User: Here are two sequences, a target and a nanobody designed against it.

Target, a C2 domain-containing protein from rosids, or possibly one domain of it: MASRYELQVRVASARRLKNVNWRHGPNRPYAVVWVDPNNKCSTRVDEDGDTQANWDQTLIIPLPPEPLQDLTLFIDVVHAASEHEDTNPFIGSARLSLLDVGIGECATHAFTLKRSSGRPQGKVEVSATVREPAYRTQGGYCTPPYGVPPPQQPQTASNGEEVLFKLI

Starting nanobody: QVQLQESGGGLVQAGGSLRLSCAASGSKFIILSMGWYRQAPGKQREFVAISFILDTQYAGSVKGRFTISRDNAKNTVYLQMNSLEPEDTAVYYCNVDYLNRDYWGQGTQVTVSA

This is the structural model for those sequences.
């Protein structure tokens, strides 16, 4: 019951991304975000993004029962490669202490991505809020609570405003 | 389509060690993560350890006792399990994240006797 804290992460955008698909065309970037790897969430693919992705999507990520100071937010930015593209689709990653993300703030912050070589390139822009049962009135200013995107059901969609972003 | 083949499970006494292996075939691009989950009878599947491209992540219950490693040339992930406890008894499943899709092995039984 009371151990089911959730992290609301608004994955706003990414910029200055490496084009890992240069032999075939632009990047088609998406972000994968998690704390507990058993509960990974992803944004939609920005089909026109290339080196700058604009998702503006809120993900709800279940938190394990560990103290927040011991938790890390994992973010990978990945190119949605087709089977016909001969490229490594990994664009970059960020690993952020929940303390560094500015939990409880509405402001969006930019964090450096590391390429597969470990060298820095690009930024991902996120904001995050922890929802606790006793603090359900924290305002909702940052984002409404939306769920993990469905595995692949095309339906619905209430443009992500409301409740069931999906479904599924 | 990725296919997974696990090995290395078995019966061991508490305090002992085992090494699990999982080989992936059929991938054309780099595999984003390779790792291990486990499920004991009557419990939900839980995360154990995952190797990403640049780093690793461990469940708190196995930190310091288990070590994950990855051989990209063979597309194989290994889990070295030391100081095993009866609570580690479970079916261990290999998991691979390839092109944002999960692939699962059939599972290998690990049994730790007191």
């Amino acid at each position: 019951m009371a151990s089911r804290y959730e992290l609301q992460v608004r994955v706003a955008s990414a910029r200055r991304l490496k084009n890992v698909n240069w032999r075939h065309g632009p990047n088609r970037p998406y972000a994968v975000v998690w704390v507990d790897p058993n509960n990974k969430c992803s944004t939609r693919v920005d089909e026109d993004g290339d080196t700058q992705a604009n998702w503006d999507q809120t993900l709800i990520i279940p938190l394990p029962p560990e103290p927040l100071q011991d938790l890390t937010l994992f973010i990978d930015v990945v190119h949605a490669a087709s089977e016909h593209e001969d490229t490594n689709p990994f664009i970059g990653s960020a690993r952020l202490s929940l303390l560094d993300v500015g939990i409880g703030e509405c402001a969006t912050h930019a964090f450096t991505l590391k390429r597969s070589s470990g060298r820095p390139q690009g930024k991902v822009e996120v904001s995050a809020t922890v929802r606790e049962p006793a603090y359900r009135t924290q305002g909702g200013y940052c984002t409404p609570p939306y769920g993990v995107p469905p595995p692949q059901q095309p339906q619905t969609a209430s443009n992500g405003e409301e409740v069931l972003f999906k479904l599924i | 389509q990725v296919q997974l083949q696990e090995s290395g499970g078995g019966l061991v006494q508490a305090g002992g060690s085992l090494r699990l292996s999982c080989a992936a075939s059929g991938s054309k691009f780099i595999i984003l993560s390779m790792g291990w989950y486990r499920q004991a009878p009557g419990k939900q599947r839980e995360f154990v350890a995952i190797s990403f491209i640049l780093d690793t992540q461990y469940a708190g219950s196995v930190k310091g006792r288990f070590t994950i490693s990855r051989d990209n040339a063979k597309n194989t992930v290994y889990l070295q399990m030391n100081s095993l406890e009866p609570e580690d008894t479970a079916v261990y499943y290999c998991n691979v994240d390839y092109l944002n899709r999960d692939y699962w092995g059939q599972g290998t039984q690990v049994t730790v006797s007191a």

Where do they meet?

Advisor: The nanobody's CDR2 loop lies against the target's Trp34, Phe74 and Arg95, all on strands, and reaches loop residues Phe90 and Ser116. CDR1 meets the target around Glu83 to Asn88, CDR3 touches its Tyr30 and Lys40, and framework residues rest on its Pro37. All the structures and outcomes here are model predictions, and none is an experimental result. Residues are numbered sequentially along each chain, without an antibody numbering scheme.

User: Each mutant is compared with the template, the best design so far. What happens on changing the nanobody's phenylalanine 29 to tyrosine?

Advisor: Computed binding goes down. In CDR1, Phe29 lies against the target's Glu85, Asp86 and Thr87, whereas Tyr29 keeps only Asp86. Elsewhere, the nanobody's Leu54 gains contact with target Lys114, and its Tyr37 loses target Asn38. The added hydroxyl finds no hydrogen bond and may just make a bulky ring harder to accommodate.

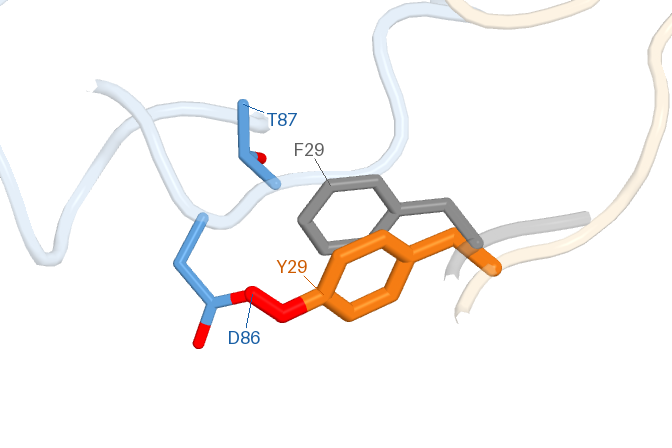
Phenylalanine 29 to tyrosine near target Asp86 and Thr87, with the old binder laid onto the new pose, the old side chain gray, the new one orange and target residues blue. Throughout, dashed lines are the polar contacts of just the one model drawn; a bond that most other predictions lack is treated as absent in the text.

User: What about aspartate 55 to serine, in CDR2?

Advisor: Predicted affinity falls sharply. Asp55 forms a salt bridge with the target's Arg95, and with serine the nanobody has no reliable modelled placement. Serine is short and uncharged, so losing that pairing is a likely cause.

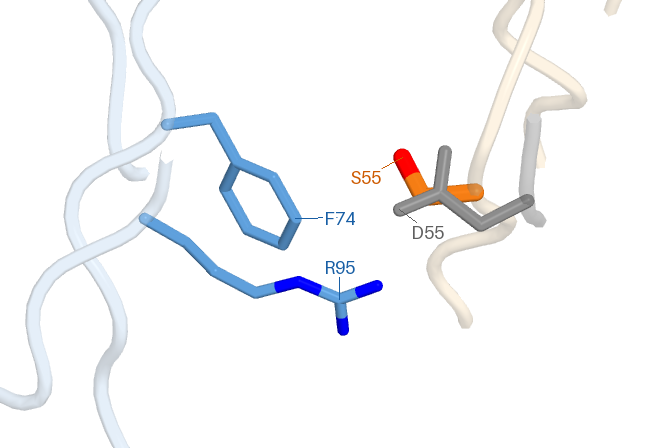
Aspartate 55 to serine, with target Phe74 and Arg95.

User: And serine 33 to phenylalanine?

Advisor: This mutant is a far poorer predicted binder. Ser33, in CDR1, only grazes the target's Lys40, and the phenylalanine version cannot be placed with confidence. A lightly touching residue need not have spare room around it, and a large ring may crowd this spot.

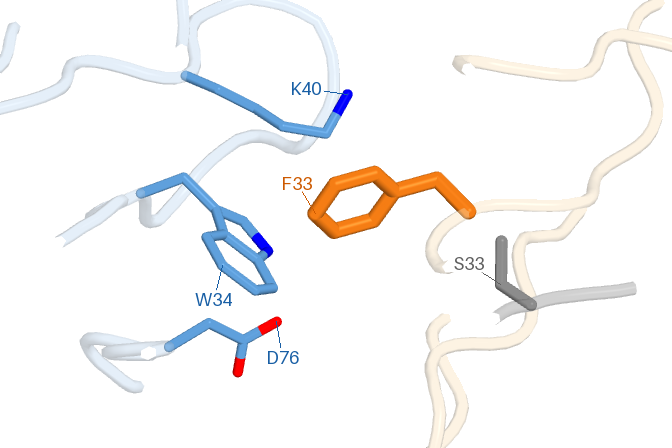
Serine 33 to phenylalanine, with target Trp34, Lys40 and Asp76.

User: How does leucine 54 to aspartate fare?

Advisor: It is predicted to diminish binding greatly. Leu54, in CDR2, rests against the target's Ser116, while the aspartate mutant settles into no dependable pose. A carboxylate is costly to remove from water, so it probably substitutes badly for a nonpolar packing group.

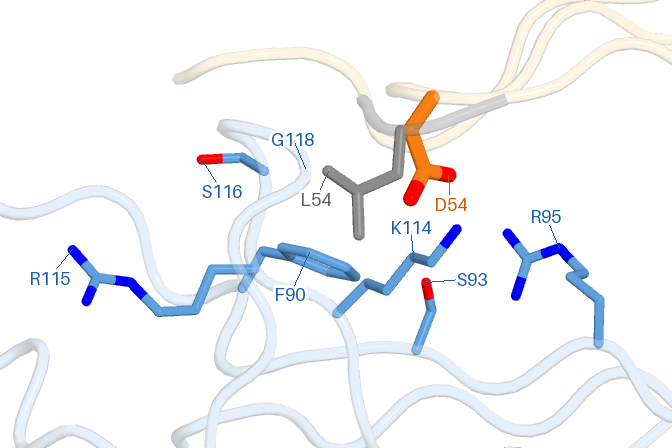
Leucine 54 to aspartate, with target residues including Phe90, Lys114 and Ser116.

User: In CDR3, what does asparagine 100 to histidine do?

Advisor: Predicted affinity rises substantially. Asn100 simply lies against the target's Tyr30. With the pose shifted, His100 keeps that contact, hydrogen-bonds to Tyr30, packs against target Ala80, and hydrogen-bonds to the backbone of target His79 and Ala81. The imidazole ring offers both a flat face and polar nitrogens, which seems to suit a tyrosine beside accessible backbone. This mutant becomes the template.

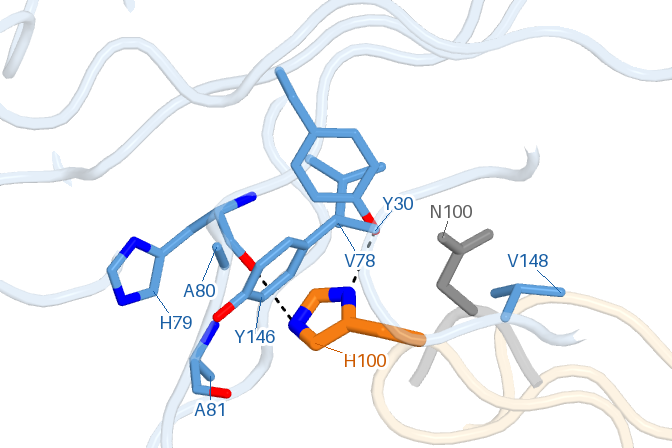
Asparagine 100 to histidine, with target residues including Tyr30, His79, Ala80 and Ala81.

User: With that template, what about aspartate 55 to proline?

Advisor: Computed binding drops steeply. Asp55 both leans on the target's Arg95 and pairs with its charge, and the proline mutant has no trustworthy pose. Like serine, proline removes the negative charge, and it may also distort CDR2 by restricting the backbone.

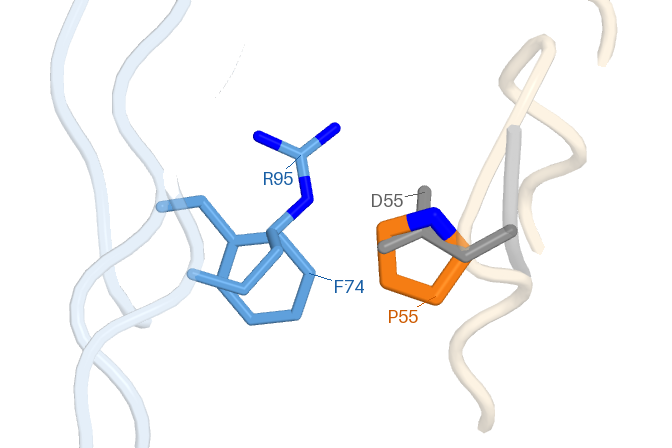
Aspartate 55 to proline, with the mutant laid onto the earlier design's pose near target Phe74 and Arg95.

User: What is the result for leucine 54 to asparagine?

Advisor: The change is predicted to diminish binding severely. In this template, Leu54 packs against the target's Lys114, Ser116 and Gly118. Asn54 shifts the pose, retains Lys114, and hydrogen-bonds to target Ser93 and the backbone of Lys114 and Arg115. Those bonds apparently fail to repay the lost leucine packing, perhaps because they only replace bonds to water.

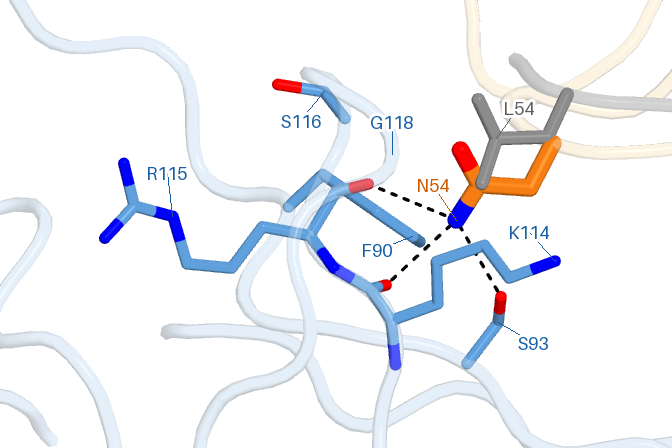
Leucine 54 to asparagine, with target residues including Ser93, Lys114, Arg115 and Ser116.

User: And aspartate 102 to valine, in CDR3?

Advisor: Predicted affinity falls a long way. Neither residue has a lasting contact with the target, so the contacts do not explain it. The pose moves, and a nonpolar, branched side chain might alter the shape of CDR3, but that is conjecture.

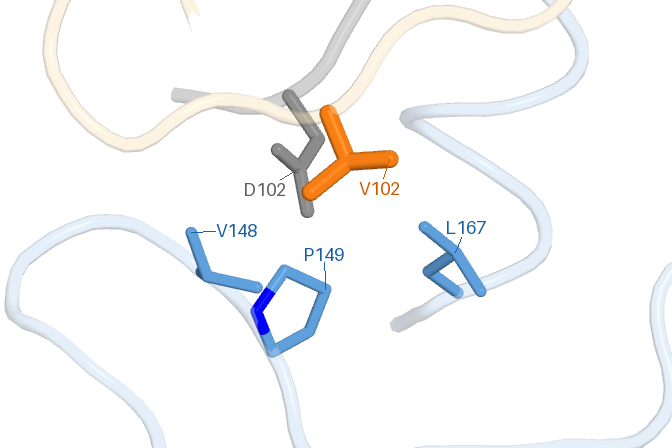
Aspartate 102 to valine, with target Val148, Pro149 and Leu167.

User: How about phenylalanine 52 to leucine?

Advisor: The mutant is a better predicted binder. Both side chains sit in CDR2 against the target's Trp34 and Phe74, though the pose shifts. With the same partners, the contacts leave the reason open. Leucine may fit these rings more comfortably while remaining hydrophobic. Leu52 joins His100 in the template.

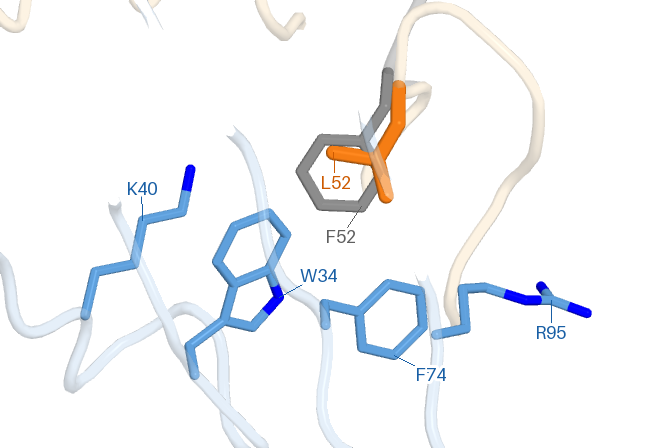
Phenylalanine 52 to leucine, with target Trp34, Lys40, Phe74 and Arg95.

User: What happens with aspartate 55 to glutamate?

Advisor: Computed binding goes down markedly. Glu55 retains the salt bridge that Asp55 makes with the target's Arg95 and also packs against it, so no lost contact at this position accounts for the drop. Taken with serine and proline, this suggests that both charge and length matter, with the extra methylene perhaps straining the fit.

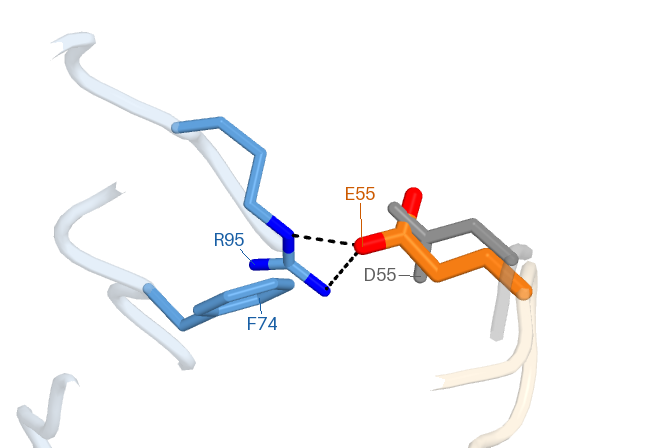
Aspartate 55 to glutamate, with target Phe74 and Arg95.

User: And phenylalanine 29 to glycine?

Advisor: This is predicted to boost binding. In the current template Phe29 touches the target's Asp86, whereas Gly29 makes no persistent contact and the pose shifts. Since tyrosine lowers computed binding, a bulky ring here may be a hindrance, and glycine may let CDR1 settle more easily. The template now carries Gly29, Leu52 and His100.

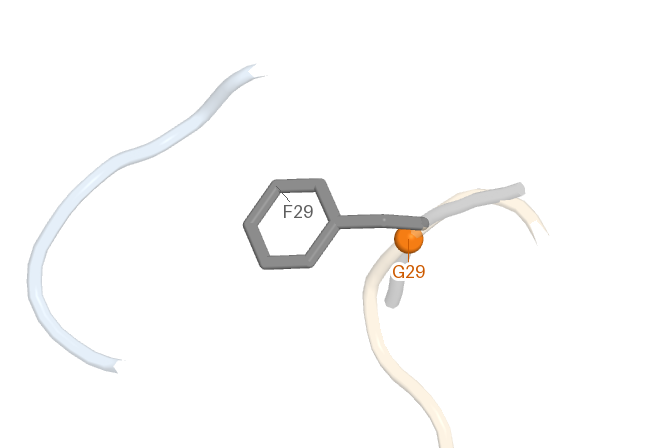
Phenylalanine 29 to glycine, with the old binder laid onto the new pose and no target residue near enough to draw.

User: What does arginine 101 to glutamate do?

Advisor: It makes a much poorer predicted binder. Arg101, in CDR3, lies against Glu162 on a target helix. Glu101 loses that contact and only brushes target Gly147 in a shifted pose. Reversing the charge next to an acidic residue plausibly introduces repulsion, although the arginine's modelled contact is packing rather than a salt bridge.

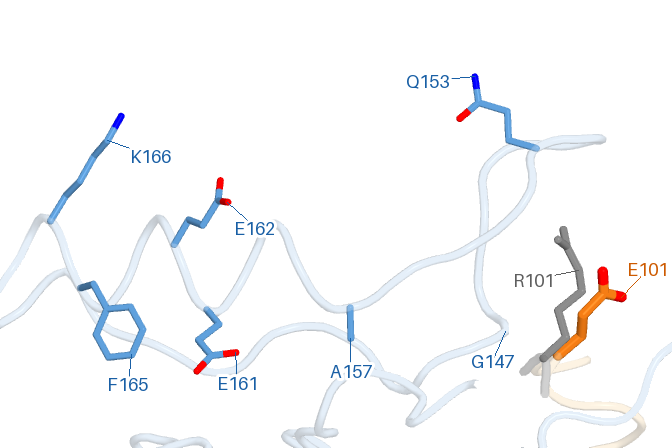
Arginine 101 to glutamate, with target residues including Gly147, Glu161, Glu162 and Lys166.

User: What about histidine 100 to threonine?

Advisor: Predicted affinity falls. His100 packs against the target's Tyr30 and Ala80 and hydrogen-bonds to Tyr30 and the Ala81 backbone. Thr100, with the pose altered, keeps only the Tyr30 packing, much like the original asparagine. Being polar seems insufficient without the ring's reach and shape.

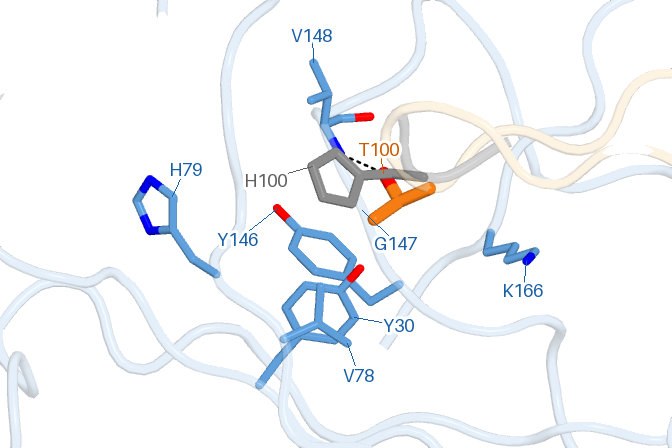
Histidine 100 to threonine, with target residues including Tyr30, Val78 and His79.

User: And aspartate 102 to glutamine?

Advisor: Computed binding stays about level, and the template keeps aspartate. Here Asp102 skims the target's Gln153 and Lys166, while Gln102 skims its Lys40 and Tyr146. The pose shifts, and the nanobody's Arg101 picks up target Val163. Set beside valine, this suggests that polarity matters more than charge at this position.

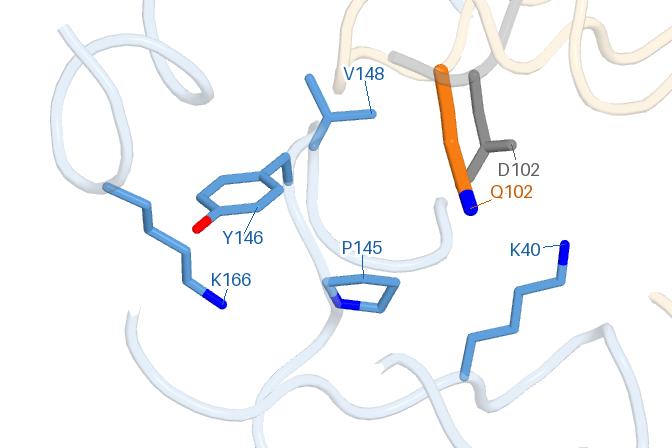
Aspartate 102 to glutamine, with target residues including Lys40, Tyr146 and Lys166.

User: In CDR1, how does isoleucine 30 to phenylalanine fare?

Advisor: Predicted affinity is essentially unchanged. Either side chain rests on the target's Asn88. The pose moves and the nanobody's Arg101 gains contact with target Val148, but the larger ring finds no new partner of its own. Ile30 stays.

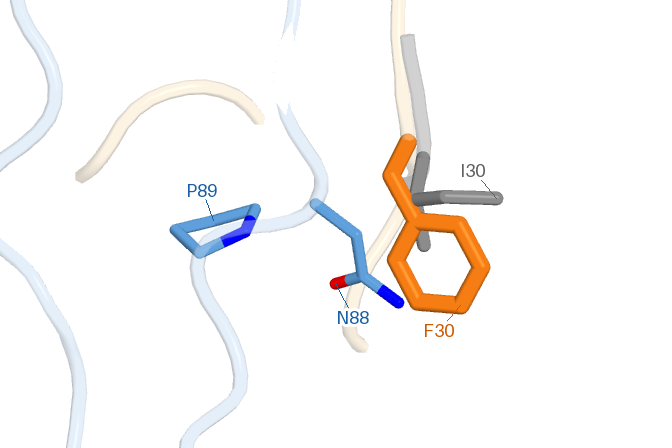
Isoleucine 30 to phenylalanine, with target Asn88 and Pro89.

User: And isoleucine 30 to valine?

Advisor: The mutant is about as good a predicted binder as the template, which is retained. Val30 still reaches the target's Asn88, with some movement of the pose. This contact appears to accept hydrophobic side chains of quite different sizes.

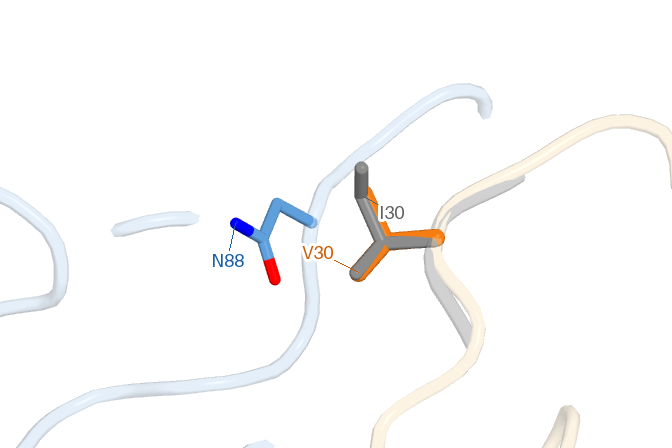
Isoleucine 30 to valine, with target Asn88.

User: What about alanine 59 to asparagine?

Advisor: It is predicted to leave binding much as it is. Ala59, at the end of CDR2, has only a glancing contact with the target's Glu66, and Asn59 has no consistent one after the pose shifts. The side chain probably contributes little either way, and alanine remains.

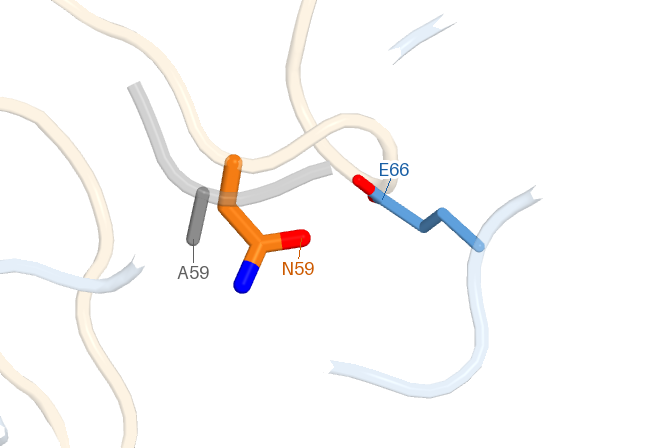
Alanine 59 to asparagine, with target Glu66.

User: And leucine 54 to tryptophan?

Advisor: Computed binding goes down heavily. Leu54 packs against the target's Phe90, Lys114 and Ser116. Trp54 loses Phe90, spreads along the target from Lys114 to Gly118, and hydrogen-bonds to the Arg115 backbone. The pose shifts, and the nanobody's Asp55 adds packing against target Phe74 and Arg95. Broader contact does not guarantee a better fit. Together with aspartate and asparagine, this points to a site that prefers a medium-sized nonpolar side chain.

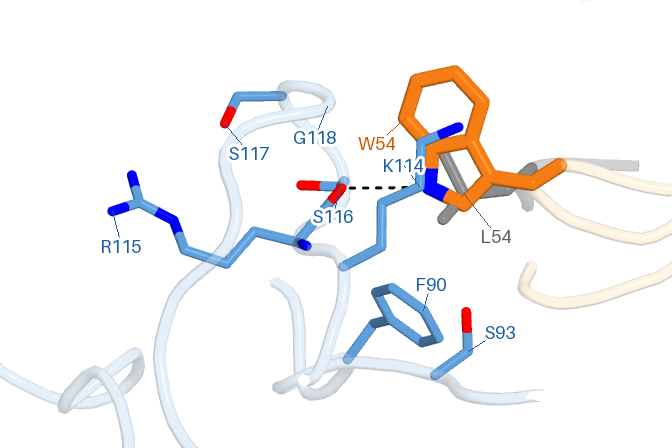
Leucine 54 to tryptophan, with target Phe90, Ser93 and Lys114 to Gly118.

User: Which design comes out best overall?

Advisor: The template combining phenylalanine 29 to glycine, phenylalanine 52 to leucine and asparagine 100 to histidine. It is a far better predicted binder than the starting nanobody, and its interface is modelled with confidence.

Its sequence: QVQLQESGGGLVQAGGSLRLSCAASGSKGIILSMGWYRQAPGKQREFVAISLILDTQYAGSVKGRFTISRDNAKNTVYLQMNSLEPEDTAVYYCNVDYLHRDYWGQGTQVTVSA

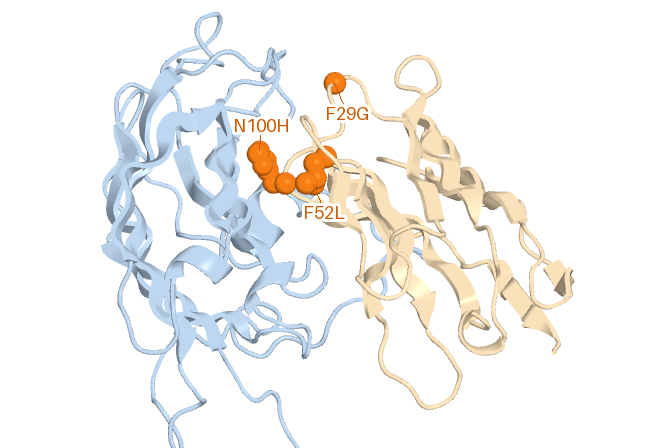
The whole final complex, with the target pale blue, the nanobody pale orange and the side chains that differ from the start as orange spheres.

User: So what does this target want from a binder?

Advisor: The predictions favor a closely fitted CDR2. That means leucine at 52 against the target's Trp34 and Phe74, leucine at 54 against its Phe90, Lys114 and Ser116, and a short acidic aspartate at 55 for its Arg95. In CDR3, they favor histidine at 100, packing and hydrogen bonding around target Tyr30, Ala80 and Ala81, and arginine at 101 beside target Glu162.

The nanobody's Tyr37, Phe47, Ile50 and Gln57 surround target Pro37, and Gln57 also hydrogen-bonds to target Trp34 and Val35, though no mutant tests these positions. In CDR1, glycine is preferred at 29, and position 30 accepts several hydrophobic side chains. Position 59 tolerates alanine or asparagine, and 102 tolerates aspartate or glutamine.

The predictions argue against aromatic bulk at 29 and 33, polar or oversized residues at 54, threonine or asparagine at 100, a negative charge at 101 and valine at 102. They also disfavor replacing Asp55, even with glutamate.